The binder covers a patch of antibiotic biosynthesis monooxygenase from Euryarchaeota where a helix lies beside a long loop. Charged side chains mingle there with leucines, aromatic rings and exposed backbone.

The target sequence is: MAIMRLWHGRIPREKGDAYERFLIERAVLDYSSVGGLLKLYFTRRDEDNETHFLLVTIWDSWESIKKFAGENPELAKYYLEDDKFLLEKEKYVQHYEIFYER

The starting design, an 81-residue helical minibinder, is: MSRREIEEEIARLKALIESLIEDIPALDRRVKEVKRKIAGGPGGEELKDLREDLDQNSNMYIRDKRSLKLARKKLAEVEAQ

Modelled complex:
Amino acid sequence: MAIMRLWHGRIPREKGDAYERFLIERAVLDYSSVGGLLKLYFTRRDEDNETHFLLVTIWDSWESIKKFAGENPELAKYYLEDDKFLLEKEKYVQHYEIFYER
Amino acid sequence: MSRREIEEEIARLKALIESLIEDIPALDRRVKEVKRKIAGGPGGEELKDLREDLDQNSNMYIRDKRSLKLARKKLAEVEAQ
Repeated sequence: MAIMRLWHGRIPREKGDAYERFLIERAVLDYSSVGGLLKLYFTRRDEDNETHFLLVTIWDSWESIKKFAGENPELAKYYLEDDKFLLEKEKYVQHYEIFYER
Repeated sequence: MSRREIEEEIARLKALIESLIEDIPALDRRVKEVKRKIAGGPGGEELKDLREDLDQNSNMYIRDKRSLKLARKKLAEVEAQ
């Protein structure tokens, strides 16, 4: 059963383009390197003062997610560079089992 | 790829590798610090939090070492073009 993993981050609006570039350059490689990744959608939503990023990944199994995220897959993972972008480091990510896809 | 595109990809990969070379020792130090705190004998809830910190930072360390290996492999492939 495929599993959707959702990571959310919010940053100052003016840093949105720089963080988008950083995610493409660094994070796509990391997510892609483990195997079992089916789809990746890195998305953003701009507000007046903040940009919100939602990193949507779809995995073939919990086993593959644990290879990426470790024994506690619900814990969010960060880069050291995130400290200069993120307004908040959320502790947890969300997972949803996919029961229908079209 | 054009010669310009190849040269740009080489520059990007070298910058990524340099960043990873800096980050990996910093993560190693964070892992060692968390291990030292655990060795100090903390009580229940603090110990649980520290073990989660250790797992998280250890996985980030492993991730970055893997990324460095892959980035170096990719750089060698692009340079051989």

Every structure here is a model, and every verdict on binding is a prediction drawn from it, with nothing measured. Each mutant carries a swap in the binder and is compared with the template, the best design so far.

Problem: D23, on the binder's first helix, forms a salt bridge with target R26 and rests against L80, close to the acidic E81. What does D23R do?

Solution: Predicted affinity falls steeply, and the mutant has no reliable pose. Arginine might suit target E81, but it probably turns the attraction to R26 into repulsion.

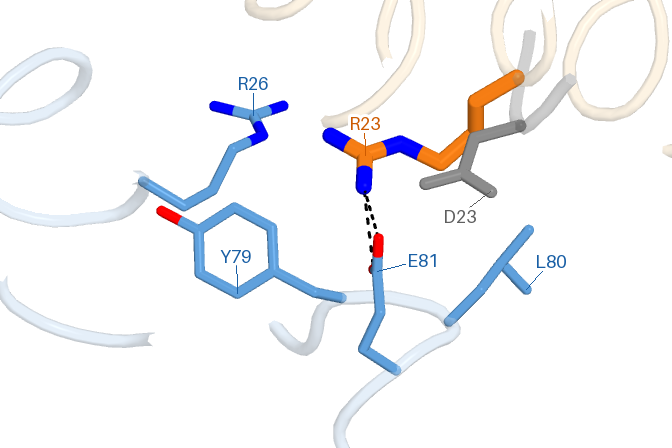
D23R is shown with the old side chain in gray, the new one in orange, and target R26, Y79, L80 and E81 in blue. The close-ups each come from a single predicted structure, whose polar contacts are dashed; a bond that most other predictions lack is treated as absent in the text.

Problem: On the second helix, E52 lies against target L75 and pairs with K91. How does E52R fare?

Solution: It ranks far worse, with no dependable placement on the target. The likely cause is a positive charge facing the lysine that glutamate attracts.

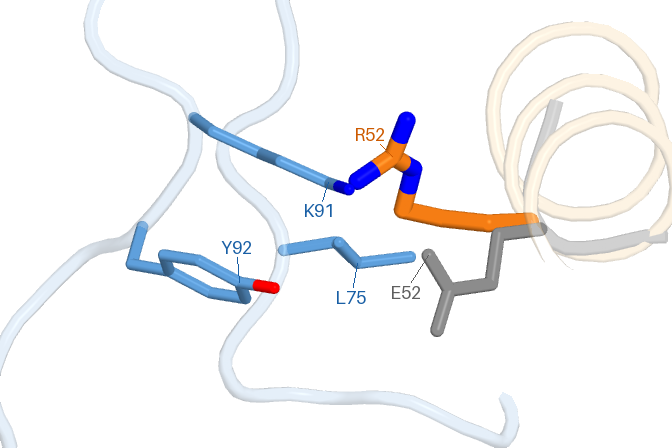
E52R is overlaid on the template's pose beside target L75, K91 and Y92.

Problem: Binder R30, on the first helix, only grazes target L80. Does R30K matter?

Solution: The mutant scores below the template, and its pose is uncertain. The charge is unchanged, and so faint a contact does not explain the loss.

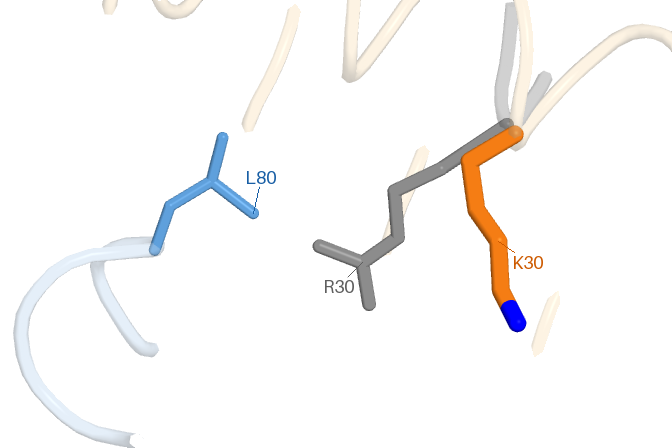
R30K appears next to target L80.

Problem: R66, on the second helix, leans on target S33 and hydrogen-bonds to it. What follows from R66G?

Solution: Predicted affinity is much lower, and no convincing complex emerges. Glycine has no side chain to reach the serine, and its flexibility may also loosen the helix.

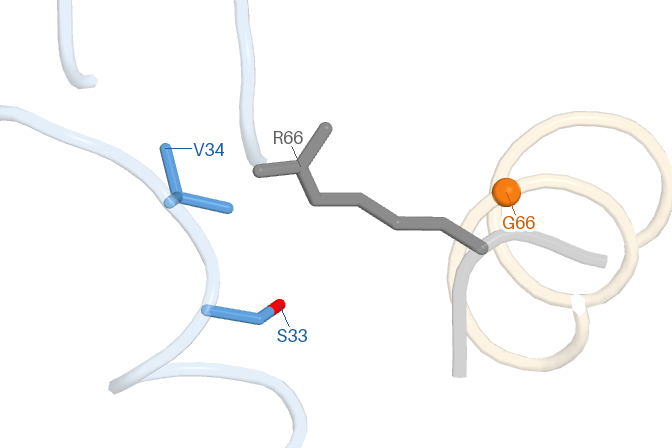
R66G is drawn with target S33 and V34.

Problem: A turn further along, L70 also sits against target S33. What about L70Q?

Solution: Predicted affinity falls. Glutamine hardly reaches the serine, while binder R63 now presses against the similarly charged target K77. Leucine's nonpolar bulk seems the better fit at this edge.

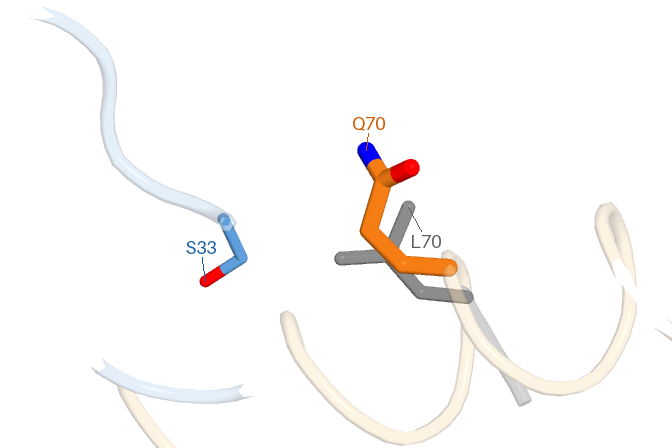
L70Q is seen beside target S33.

Problem: S67, on the second helix, hydrogen-bonds to target D30. How does S67E compare?

Solution: It scores far below the template and cannot be placed with confidence. A longer, negative side chain would plausibly crowd and repel the aspartate.

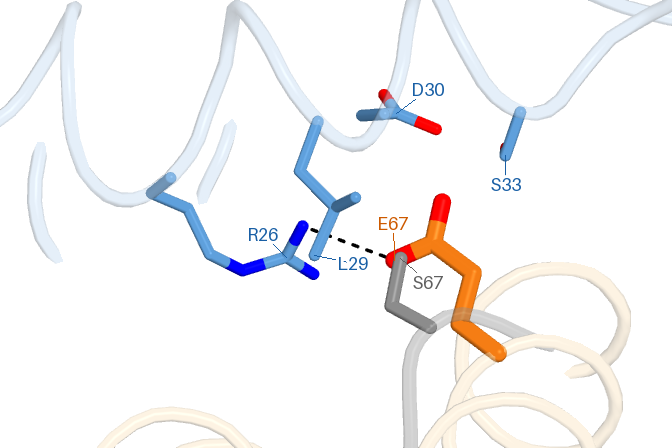
S67E is shown among target R26, L29, D30 and S33.

Problem: L20, on the first helix, nestles against target R26. What happens with L20Y?

Solution: The mutant ranks worse. Tyrosine hydrogen-bonds to target R26 and D30 and touches L29, but hydrogen bonds disappear between binder S19 and target E81, and between binder R63 and the target Y78 backbone. The larger ring may gain its contacts by shifting the rest of the interface.

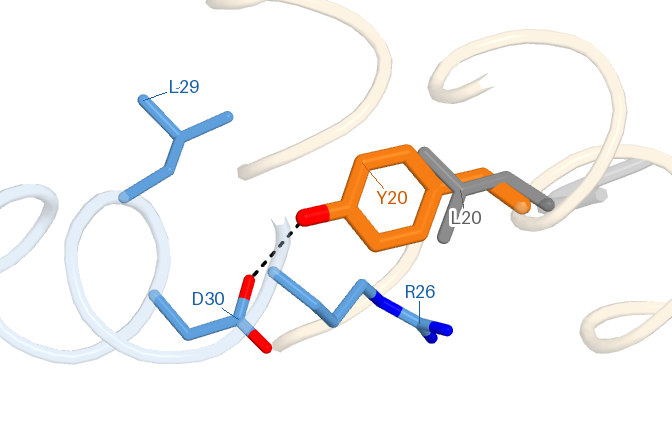
L20Y appears with target R26, L29 and D30.

Problem: D55, on the second helix, hydrogen-bonds to target N72 and sits near the negative E71. Where does D55S land?

Solution: Predicted affinity falls sharply, leaving no trustworthy pose. Serine removes a possible repulsion, but aspartate's reach or charge apparently counts for more along this loop.

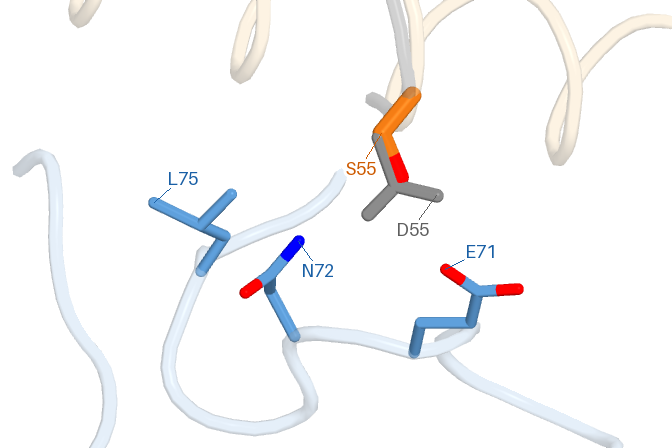
D55S is overlaid on the template's pose near target E71, N72 and L75.

Problem: Binder A26, on the first helix, just brushes target L80. What does A26V change?

Solution: Predicted affinity rises, and this mutant becomes the template. Valine settles against the leucine, probably filling space that alanine leaves open and burying more nonpolar surface.

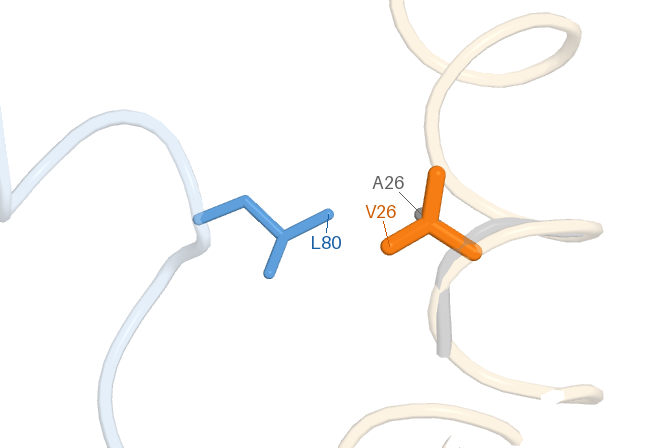
A26V is drawn beside target L80.

Problem: Q56, on the second helix, hydrogen-bonds to the backbone of target A76. What is the effect of Q56H?

Solution: The mutant scores far above the template, so Q56H joins A26V from here on. Histidine lies against target K77 and Y78 and hydrogen-bonds to the Y78 backbone. Nearby, binder D55 trades its bonds to target N72 for a salt bridge with K77, and binder M60 gains contact with that lysine too.

The ring appears to seat the helix more snugly on the loop. That would outweigh the apparent costs: binder R63 loses its bond to the target Y78 backbone, and binder K48 approaches the positive target K91.

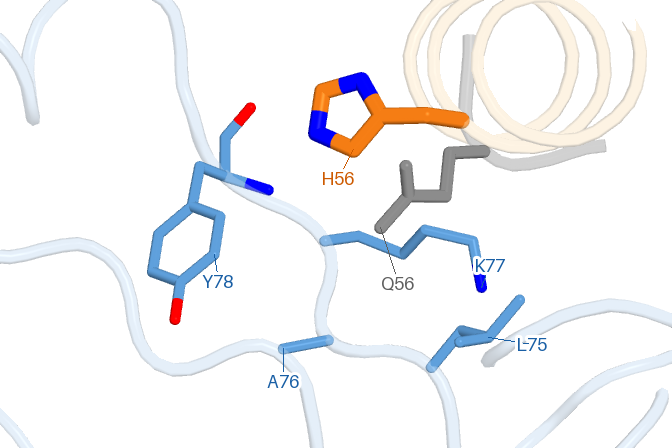
Q56H is shown along target L75, A76, K77 and Y78.

Problem: Binder D23 still pairs with target R26 and touches L80, near E81. How does D23E do?

Solution: Predicted affinity is lower. Glutamate keeps the same partners, but hydrogen bonds shift elsewhere: binder D55 and R63 gain bonds to the target loop, while binder R66 loses its bond to target S33. Taken with D23R, this suggests that both charge and length matter here.

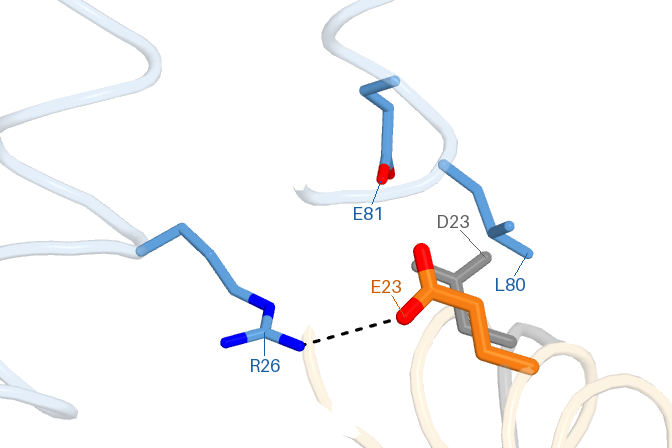
D23E appears with target R26, L80 and E81.

Problem: R63, on the second helix, forms a salt bridge with target D30, contacts F68 and hydrogen-bonds to Y79. What comes of R63Y?

Solution: It ranks much worse, and the model finds no reliable pose. Tyrosine cannot supply the salt bridge, and its rigid ring may fit poorly where arginine can bend.

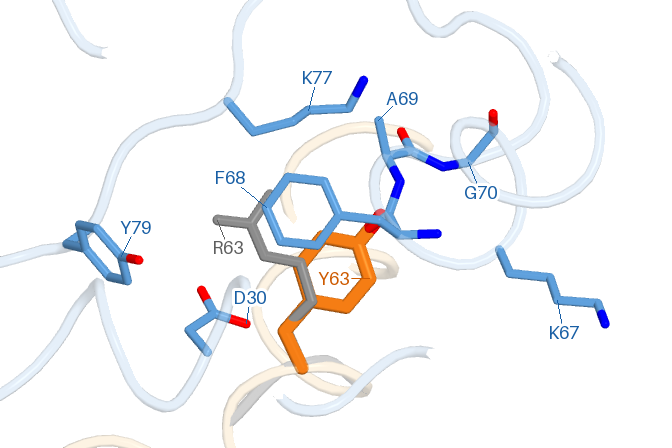
R63Y is overlaid on the template's pose among target D30, K67, F68, A69, G70, K77 and Y79.

Problem: What if the same arginine, with its links to target D30, F68 and Y79, undergoes R63M?

Solution: Predicted affinity falls. Methionine fits against target D30, F68 and K77 but offers no charge, and binder D55 gives up its salt bridge with target K77 for hydrogen bonds to E71 and N72. A flexible chain seems easier to accommodate than a ring, though still short of what arginine provides.

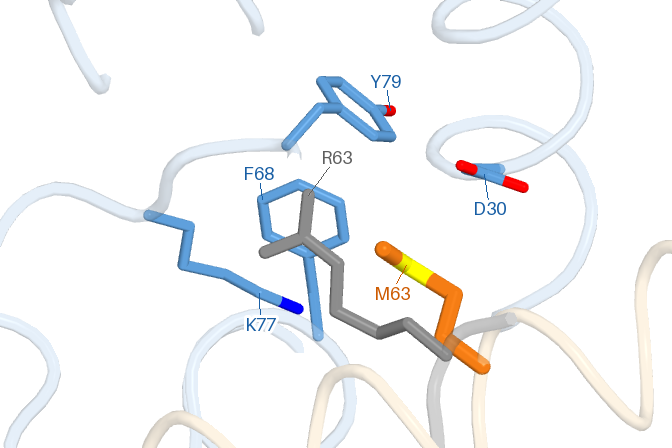
R63M is seen with target D30, F68, K77 and Y79.

Problem: D64, on the second helix, makes a salt bridge with target R26. How does D64T rank?

Solution: It ranks better, and the template takes on D64T alongside A26V and Q56H. Threonine scarcely meets the arginine, so the contacts do not explain the gain. One possibility is that a neutral side chain is cheaper to draw out of water, while binder D23 still supplies target R26 with a partner.

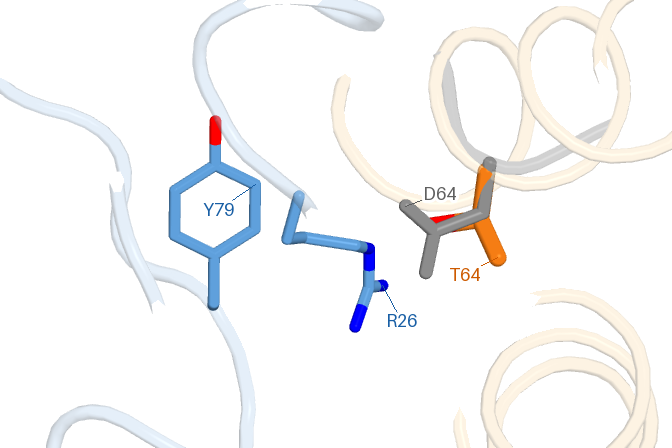
D64T is drawn near target R26 and Y79.

Problem: N59, on the second helix, hydrogen-bonds to the backbone of target F68 and touches A69 and K77. What does N59L bring?

Solution: The mutant scores below the template. Leucine keeps the packing, but its side chain cannot bond to the backbone, and binder R63 loses its salt bridge with target D30. New contacts elsewhere, including a bond from binder R63 to the target F68 backbone, apparently fail to compensate.

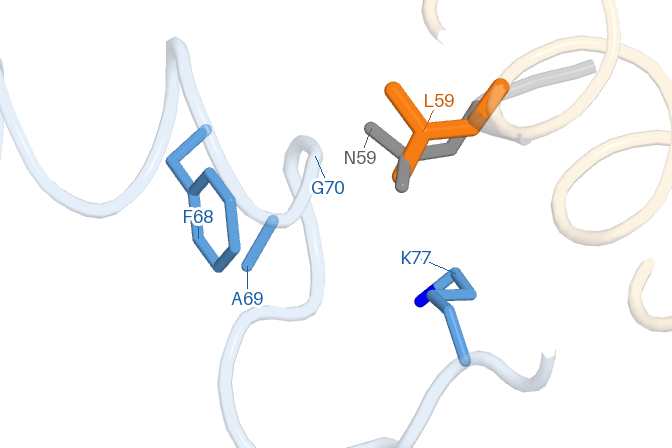
N59L appears beside target F68, A69, G70 and K77.

Problem: Its neighbor M60 stretches across target K77, Y78 and Y79. How does M60I turn out?

Solution: Predicted affinity is lower. Isoleucine holds on to target Y78 alone, and among other shifts, binder E52 loses its salt bridge with target K91. The shorter, branched side chain probably cannot follow the loop as methionine does.

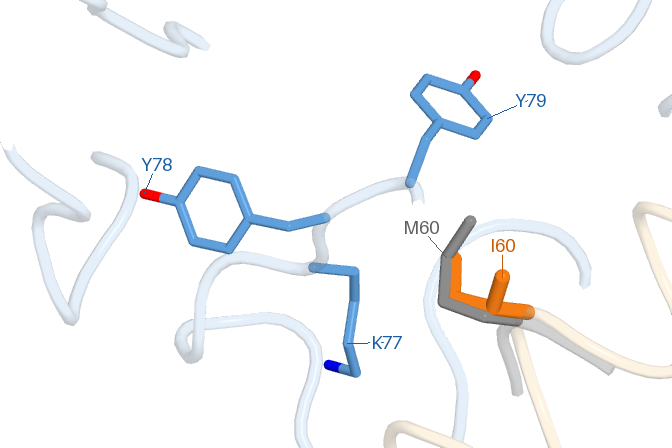
M60I is shown against target K77, Y78 and Y79.

The best design of the series is A26V+Q56H+D64T, with a predicted affinity far higher than the start's and a confidently modeled interface.

Its sequence is: MSRREIEEEIARLKALIESLIEDIPVLDRRVKEVKRKIAGGPGGEELKDLREDLDHNSNMYIRTKRSLKLARKKLAEVEAQ

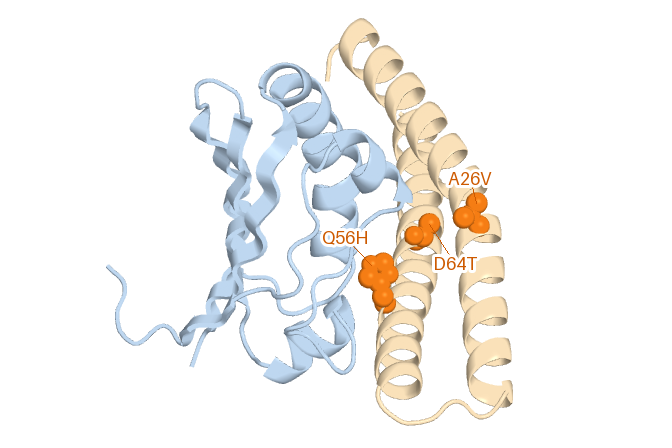
The whole final complex is shown with the target in pale blue, the binder in pale orange, and the side chains that differ from the start as orange spheres.

The predictions favor a binder whose second helix fits closely along the target loop around K77, Y78 and Y79. On the binder, that means a histidine ring at 56, a long, flexible methionine at 60, and an asparagine at 59 to bond with target backbone. They also favor matched charges: binder D23 with target R26, binder E52 with target K91, binder D55 with target K77, and binder R63 with target D30.

Around these, the preferred packing puts binder V26 and L27 on target L80, binder L20 on target R26, and binder R66 and L70 by target S33. Neutral threonine is favored over aspartate at binder position 64, and arginine over lysine at 30. The swaps to avoid are those that reverse or remove the matched charges, set an acid against target D30, put glycine at binder position 66, or bring a bulky tyrosine to 20 or 63.